User: How does a small helical protein hold on to a surface that is mostly greasy but edged with acid? The target is a bacterial DUF4406 domain-containing protein, and the binder is a 71-residue minibinder.
Target sequence: MRVLDKLVYICHQYGGEDENKKRVTNLVKNLVQAYPNYCFLSPIHATGFFYHDISYERGMEHCLTLLDLCDEMWLFGNKSMSKGCMIEKDYCERYKIPVVDRGEYIE
Starting binder: MTHEEAFHPLILLLINAVRSESDEGADFFLREFERFMRRGGGDPASVYRRNLERALAEKFRKKLRAWRAAQ

Computed backbone of the complex, before any changes:
């Protein structure tokens, strides 16, 4: 009966770049097929609309507020983590949110 | 207004509701969420987004119950 077992936060670099948003779009499409009982939240798609309209610090506050609602965070691109991803990972460690290291992904 | 365009304001309301830690903020978000789900629920291409929105609302309700129990 229950379809949604976990709400997963997608930690992926963005920097306001459309290419990163496109990469995450494809990633999520694959993830929802592979994990039909999970739900995936992309902060890039949820809050990225305002990326250039607010300060970096305010944008991170929004993302961390959303992360706090999630059951765990999946980290993509762990070898060259952006500043935002490092902040999110540190937040998860501090507040004991599970982190799943997915490494580098292939579209 | 597209469903995706309406989604962004709802996310901001959710963020504000979580940060406010208040009954007024929570009630406002939940009313707007219900209105949003009733109006935007017909687009087949947004089944994933609707599942996400439902999951977010469920997590918010859980957080709200925990906050209220701690008062």
């Amino acid at each position: 009966m229950r379809v949604l077992d976990k709400l997963v936060y997608i930690c992926h670099q963005y920097g306001g770049e459309d290419e990163n948003k496109k990469r995450v779009t494809n990633l999520v499409k694959n993830l929802v097929q592979a994990y039909p009982n999970y739900c995936f939240l992309s902060p890039i798609h949820a809050t990225g609309f305002f990326y250039h309209d607010i300060s970096y610090e305010r944008g991170m506050e929004h993302c961390l507020t959303l992360l706090d609602l999630c059951d765990e965070m999946w980290l993509f691109g762990n070898k060259s983590m952006s500043k935002g991803c490092m902040i999110e990972k540190d937040y998860c460690e501090r507040y004991k949110i599970p982190v799943v290291d997915r490494g580098e992904y292939i579209e | 207004m597209t469903h995706e365009e309406a989604f962004h304001p709802l996310i901001l309301l959710l963020i504000n509701a979580v940060r406010s830690e208040s009954d007024e903020g929570a009630d406002f978000f939940l009313r707007e969420f219900e209105r949003f789900m009733r109006r935007g629920g017909g687009d087949p291409a947004s089944v994933y987004r609707r599942n996400l929105e439902r999951a977010l609302a469920e997590k918010f309700r859980k957080k709200l119950r925990a906050w209220r129990a701690a008062q």
What does the site ask for, chemically?

Expert: Two things at once. The target offers an apolar surface, with Leu7, Leu41, Leu66 and Leu69 among its residues, which calls for well-fitted hydrophobic side chains. Close by sit the target acids Glu61, Asp68 and Asp71, which call for positive charge. The starting binder answers with two helices. From helix 1, its Phe7, Ile11, Leu14, Ile15 and Val18 cover apolar ground, while its Arg19 pairs with target Glu61. From helix 3, its Tyr48, Leu52, Ala55 and Leu56 do similar work, and its Lys59 and Lys63 reach target Asp71 and Asp68. All of this, structures and effects alike, is computed from models and interface scoring; none of it is measured. Each candidate below is compared with the running best, which at first is the starting binder.

User: Take Asn51, on helix 3. How does N51Y change affinity for the target?

Expert: It probably lowers it, and by a large margin. In the running best, binder Asn51 only grazes target Cys39. With tyrosine there, the model finds no placement it can trust. A likely reason is size: a bulky aromatic ring replaces a small side chain at a close-fitting spot. The starting binder remains the running best.

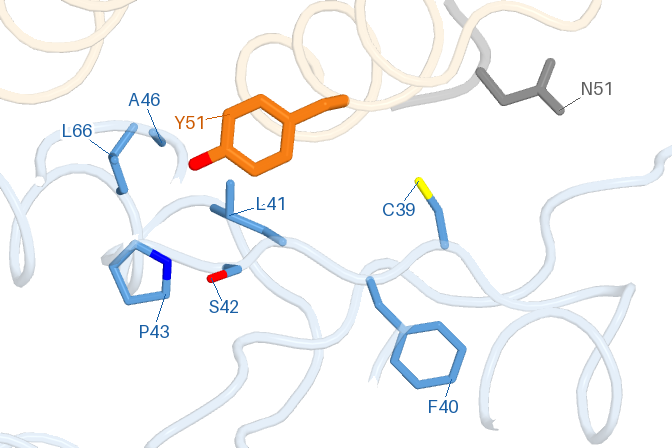
Close-up of N51Y laid onto the earlier design's pose, with the old side chain gray, the new one orange and the target's residues, including Cys39, Phe40 and Leu41, blue. Dashes in these pictures mark polar contacts in a single prediction; the discussion ignores those that don't recur across predictions.

User: Now Gly42, in a loop of the binder. True or false: compared with the running best, G42T changes binding to the target very little.

Expert: False; binding is predicted to improve. Neither the glycine nor the threonine has a lasting contact with the target, so any benefit is indirect. Elsewhere, binder His8 now rests against target Ala46, and binder Leu56 reaches target Leu69. Threonine is less flexible than glycine and may steady the loop, though the contacts can't confirm that. G42T is carried forward in the new running best.

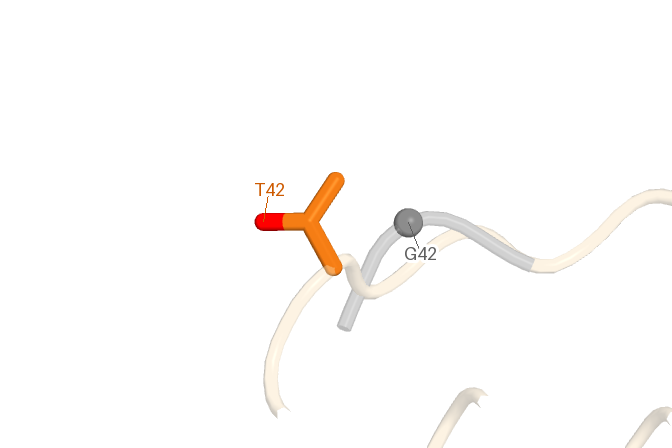
Close-up of G42T, with the old binder laid onto the new pose and no target residue close enough to be drawn.

User: Arg19 is on helix 1. Were the binder to carry R19Q, how would it fare against the target relative to the running best?

Expert: Likely on par with it. Binder Arg19 forms a salt bridge with target Glu61 and a hydrogen bond to target Thr65, but it also lies near target Arg58, a like charge. Glutamine keeps the hydrogen bond and gives up the charge. Losing the attraction and the repulsion together may roughly cancel out. The running best keeps its arginine.

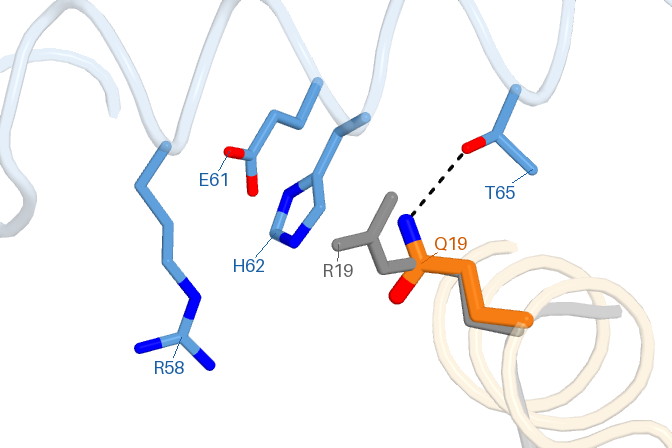
Close-up of R19Q, with target residues Arg58, Glu61, His62 and Thr65.

User: Before I put K59W on the order sheet, tell me: does this helix 3 substitution hurt binding to the target?

Expert: Yes, predicted binding suffers badly. Binder Lys59 does two jobs: its chain lies along target Leu7 and Leu69, and its charge pairs with target Asp71. Tryptophan could in principle suit the leucines, but it can't supply the positive charge, and the model no longer settles on a reliable pose. The lost charge is a plausible cause. Lys59 stays.

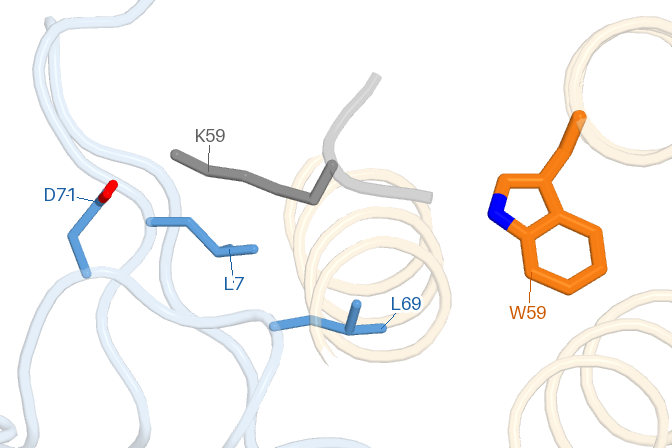
Close-up of K59W laid onto the earlier design's pose, with target residues Leu7, Leu69 and Asp71.

User: Is L56M, also on helix 3, a gain-of-affinity substitution?

Expert: No, it is predicted to reduce affinity, a clear loss though not a collapse. Binder Leu56 sits against target Leu7 and Leu69. Methionine leaves both and touches target Leu41 instead, while binder His8 loses its contact with target Ala46. Both side chains are hydrophobic, so the difference probably lies in shape: methionine is longer and unbranched. The running best is unchanged.

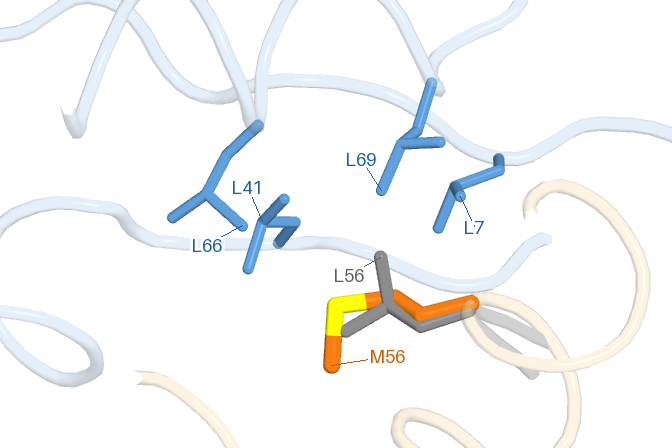
Close-up of L56M, with target residues Leu7, Leu41, Leu66 and Leu69.

User: Glu5 is near the start of helix 1. Briefly: E5D and binding?

Expert: No effect predicted. Neither glutamate nor aspartate holds a lasting contact with the target at this position. The substitution also keeps the negative charge and shortens the side chain only a little, which fits the flat result. The running best keeps Glu5.

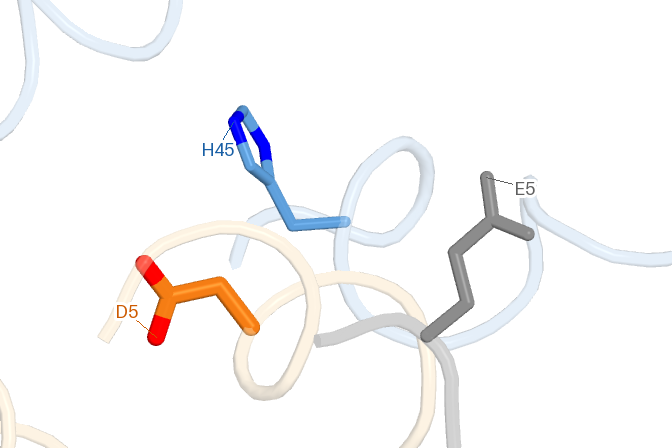
Close-up of E5D, with the old binder laid onto the new pose and target residue His45 drawn.

User: Phe60 follows Lys59 on helix 3. How does F60R change affinity for the target?

Expert: It probably lowers it severely. Binder Phe60 has only a marginal contact with target Leu69, and the arginine version yields no dependable pose. So slight a contact doesn't account for so large a loss. One possibility is that this position tolerates a charged side chain poorly, whatever its direct share in the interface. Phe60 is retained.

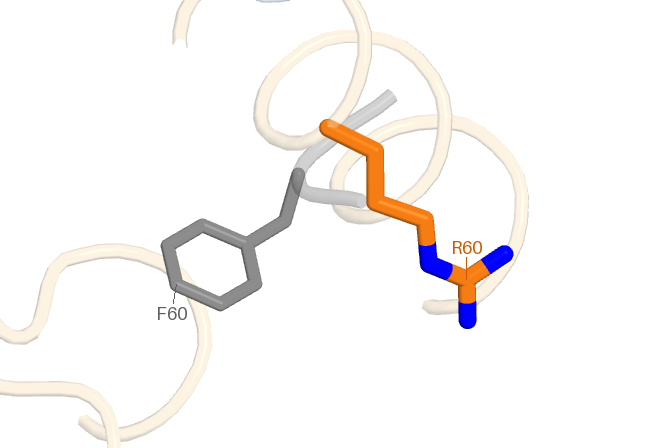
Close-up of F60R laid onto the earlier design's pose, with no target residue close enough to be drawn.

User: Back to position 19 on helix 1. True or false: compared with the running best, R19P changes binding to the target very little.

Expert: False; binding is predicted to deteriorate sharply. The arginine's salt bridge with target Glu61 and its hydrogen bond to target Thr65 have no proline equivalent, and the modelled complex loses its definition. Since glutamine is predicted to do about as well as arginine here, missing charge alone is a poor explanation. Proline's tendency to disrupt helices is a likelier one. Arg19 remains.

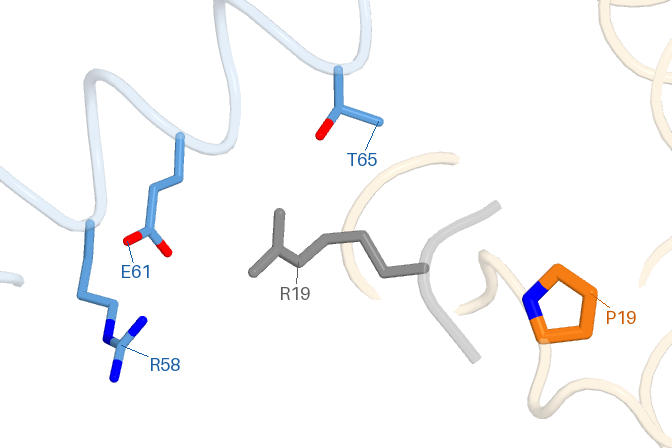
Close-up of R19P laid onto the earlier design's pose, with target residues Arg58, Glu61 and Thr65.

User: Helix 1 already has a proline, Pro9. Were the binder to carry P9A, how would it fare against the target relative to the running best?

Expert: Likely better. Neither residue has a lasting contact with the target, and the changes around them are mixed: binder Leu12 gains target Phe49, while His8 loses target Ala46 and Ile11 loses target Leu66. Contacts alone therefore don't explain the gain. Alanine suits a helix better than proline does, so a better-formed helix 1 is a reasonable inference. P9A joins G42T in the new running best.

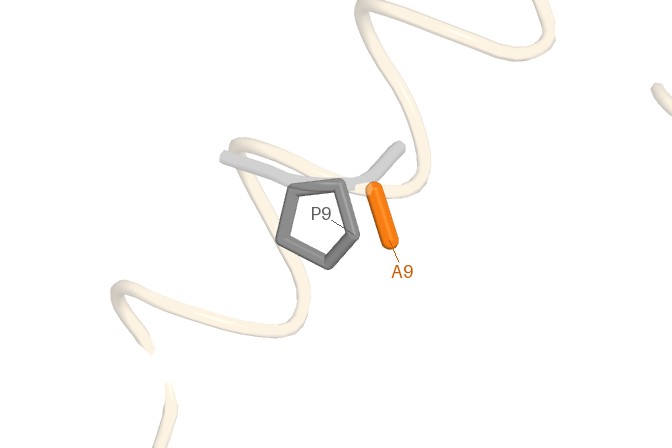
Close-up of P9A, with no target residue close enough to be drawn.

User: Before I put K59F on the order sheet, tell me: does it hurt binding to the target?

Expert: Yes, a large loss of binding is predicted. The lysine in the running best still lies on target Leu7 and Leu69 and pairs with target Asp71. Phenylalanine is apolar enough for the leucines but has no charge for the aspartate, and no convincing pose emerges. As with tryptophan, the missing positive charge is the simplest inference. Lys59 holds its place.

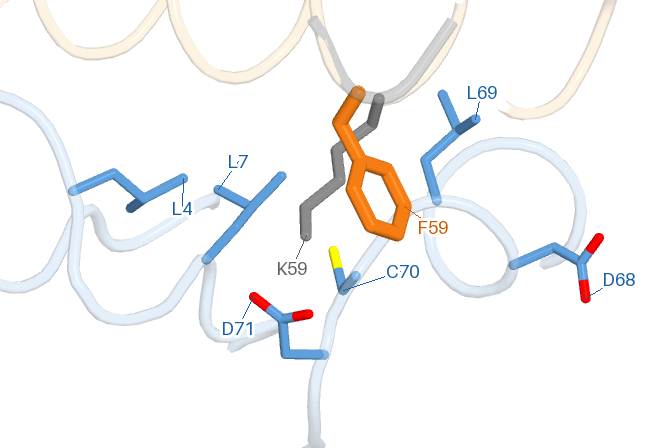
Close-up of K59F laid onto the earlier design's pose, with target residues including Leu7, Leu69 and Asp71.

User: Lys63 is one turn further along helix 3. Is K63R a gain-of-affinity substitution?

Expert: No, affinity is predicted to stay about the same. Binder Lys63 forms a salt bridge with target Asp68, and arginine forms it too. Binder Arg54 also picks up a contact with target Met1, without a visible benefit. Both side chains are long and positively charged, so a similar result makes sense. The running best keeps lysine.

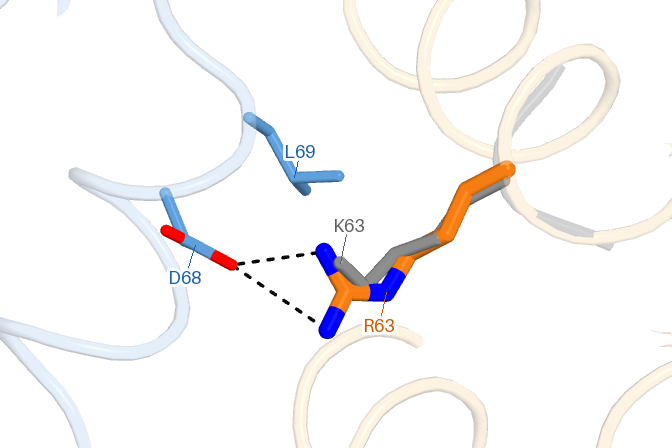
Close-up of K63R, with target residues Asp68 and Leu69.

User: Leu14 is in the middle of helix 1. Briefly: L14Q and binding?

Expert: Impairs it, with a large predicted loss. Binder Leu14 nestles against target Leu69, one hydrophobic side chain on another. Glutamine is similar in length but polar, and the model can't place the resulting complex with confidence. Putting a polar group against an apolar neighbor is the probable cost. The substitution is not carried forward.

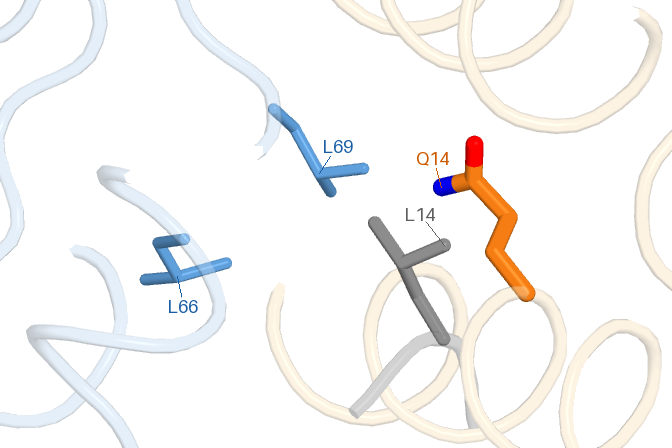
Close-up of L14Q, with target residues Leu66 and Leu69.

User: One turn earlier on the same helix is Ile11. How does I11A change affinity for the target?

Expert: It probably lowers it a great deal. In the running best, binder Ile11 covers target Ala46. Alanine is still apolar but much smaller, and the predicted pose becomes unreliable. The likely reason is lost bulk, which would leave this part of the interface poorly filled. Ile11 stays.

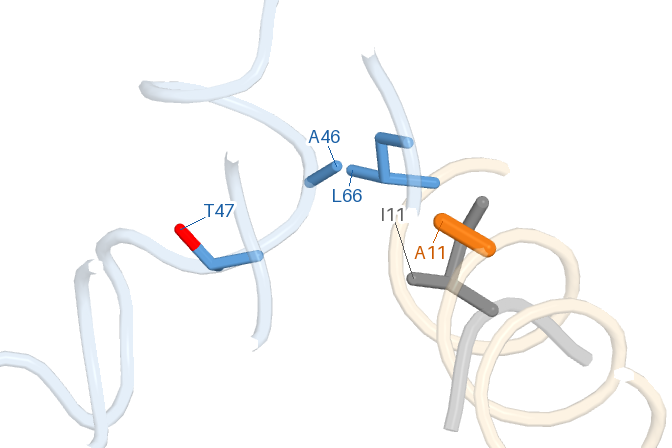
Close-up of I11A, with target residues Ala46, Thr47 and Leu66.

User: Position 59 again, this time with an acid. True or false: compared with the running best, K59E changes binding to the target very little.

Expert: False; binding is predicted to deteriorate heavily. Binder Lys59 pairs with target Asp71 and lies over target Leu7 and Leu69. Glutamate reverses the charge, so attraction to the aspartate would presumably become repulsion, and the model offers no firm pose. The lysine is kept.

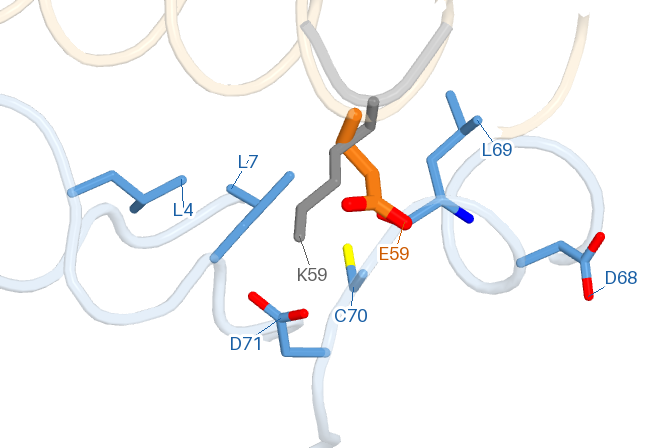
Close-up of K59E laid onto the earlier design's pose, with target residues including Leu7, Asp68, Leu69 and Asp71.

User: And position 60 with a smaller hydrophobic residue: were the binder to carry F60L, how would it fare against the target relative to the running best?

Expert: Likely on par. Phenylalanine's faint touch on target Leu69 disappears, but binder Arg19 gains a contact with target Thr65 and binder Lys63 gains one with target Leu69. Leucine keeps the position hydrophobic, as arginine does not, which may be why it is tolerated. With no predicted gain, Phe60 stays.

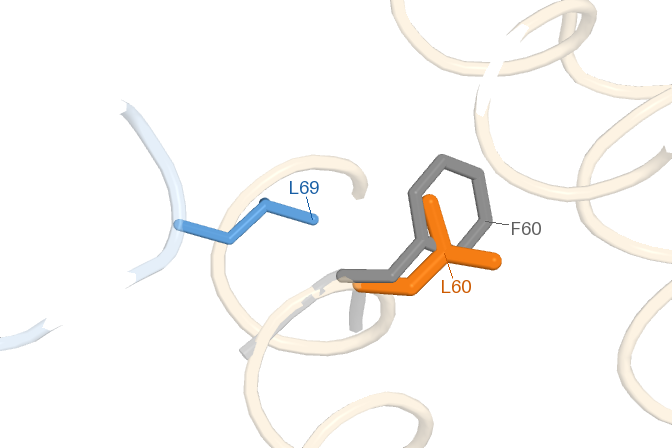
Close-up of F60L, with target residue Leu69.

User: Before I put R54N on the order sheet, tell me: does this helix 3 substitution hurt binding to the target?

Expert: No, it's predicted to be essentially neutral. Binder Arg54 has no lasting contact with the target in the running best, and asparagine has none either. Neighboring binder Ala55 gains a touch on target Leu7, with no clear effect. A positive charge that meets no partner is probably easy to give up. Arg54 remains in the running best.

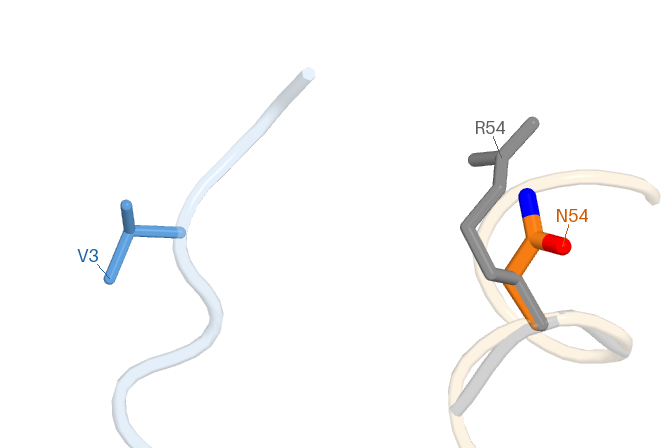
Close-up of R54N, with target residue Val3.

User: His8 is on helix 1. Is H8W a gain-of-affinity substitution?

Expert: No, it is predicted to reduce affinity, and strongly. Binder His8 hydrogen-bonds through its side chain to the backbone of target His45 and rests on target Phe49. Tryptophan is aromatic too, but considerably larger, and the model finds no secure arrangement for it. Excess size is the likely problem. His8 is retained.

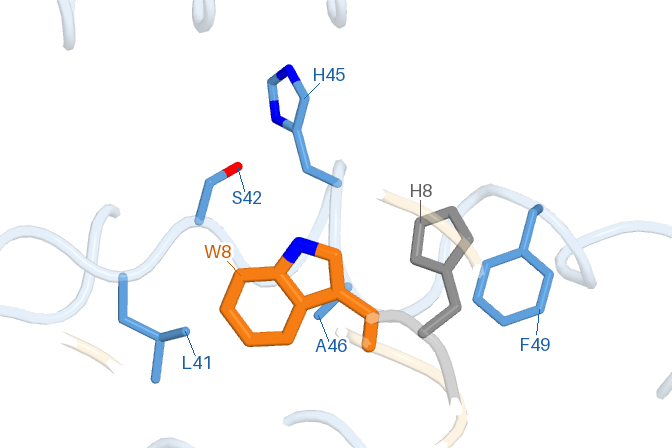
Close-up of H8W, with target residues including His45, Ala46 and Phe49.

User: Val47 is on helix 3, just before Tyr48. Briefly: V47L and binding?

Expert: No effect predicted. Neither valine nor leucine makes a lasting contact with the target here, and the swap trades one hydrophobic side chain for a slightly larger one. The running best keeps Val47.

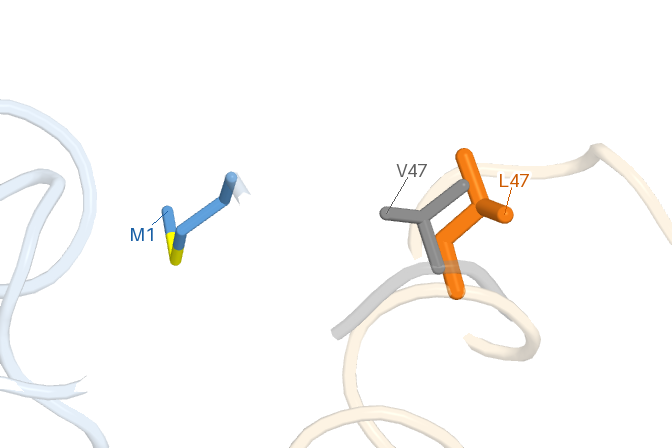
Close-up of V47L, with target residue Met1.

User: Which design does that leave on top, and how does it compare with the start?

Expert: The overall best is the starting binder with P9A + G42T, and it is predicted to bind far better than the start.
Final binder: MTHEEAFHALILLLINAVRSESDEGADFFLREFERFMRRGGTDPASVYRRNLERALAEKFRKKLRAWRAAQ
Neither new residue touches the target. The modelled interface is confident and largely the original one, with small shifts: binder Leu12 now meets target Phe49 as well as Phe50, and the hydrogen bond from His8 goes to the backbone of target His45 rather than Ala46.

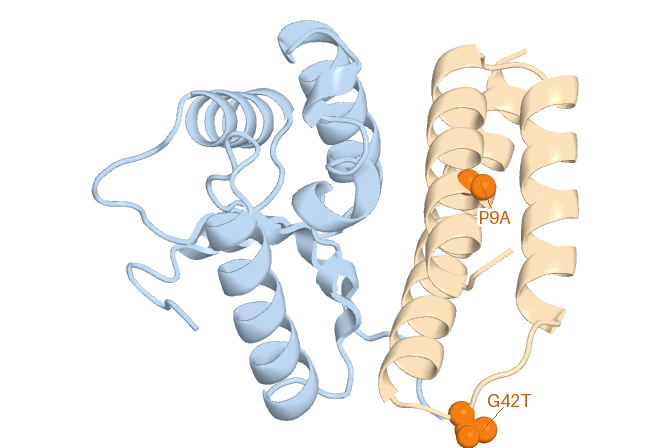
The whole final complex, with the target pale blue, the binder pale orange and the side chains that differ from the start shown as orange spheres.

User: So what does this target want from a binder?

Expert: The predictions favor hydrophobic side chains of the proper size along both helices, with positive charge where the target is acidic.

On helix 1, position 14 favors leucine over polar glutamine against target Leu69, and position 11 favors the bulk of isoleucine over alanine. Position 8 favors histidine, which is polar and compact; the larger tryptophan is predicted to fail. Position 19 accepts arginine or glutamine, both able to hydrogen-bond to target Thr65, but not proline.

On helix 3, position 59 is the most demanding of those tried. It favors lysine, which combines a long chain over target Leu7 and Leu69 with a charge for Asp71; tryptophan, phenylalanine and glutamate all lose heavily. Position 63 accepts lysine or arginine opposite target Asp68. Position 56 favors leucine over methionine, so hydrophobic character alone isn't enough. Position 60 accepts phenylalanine or leucine but not arginine, and position 51 is a poor place for tyrosine.

Both predicted gains come from residues that don't touch the target: threonine for a loop glycine and alanine for a helix proline. Better support for the binder's own fold is a plausible explanation, not an established one. Other positions without lasting contacts, 5, 47 and 54, are indifferent to the mild substitutions tried there.

What to avoid, then, is bulk in tight spots, polar or undersized side chains on the apolar surface, proline within the contacting helix, and the loss of positive charge beside target Asp71. Several other contacts, such as binder Tyr48 with target Val28 and Val32, are never varied here, so their importance remains an assumption. Whether any of these designs really binds is unknown.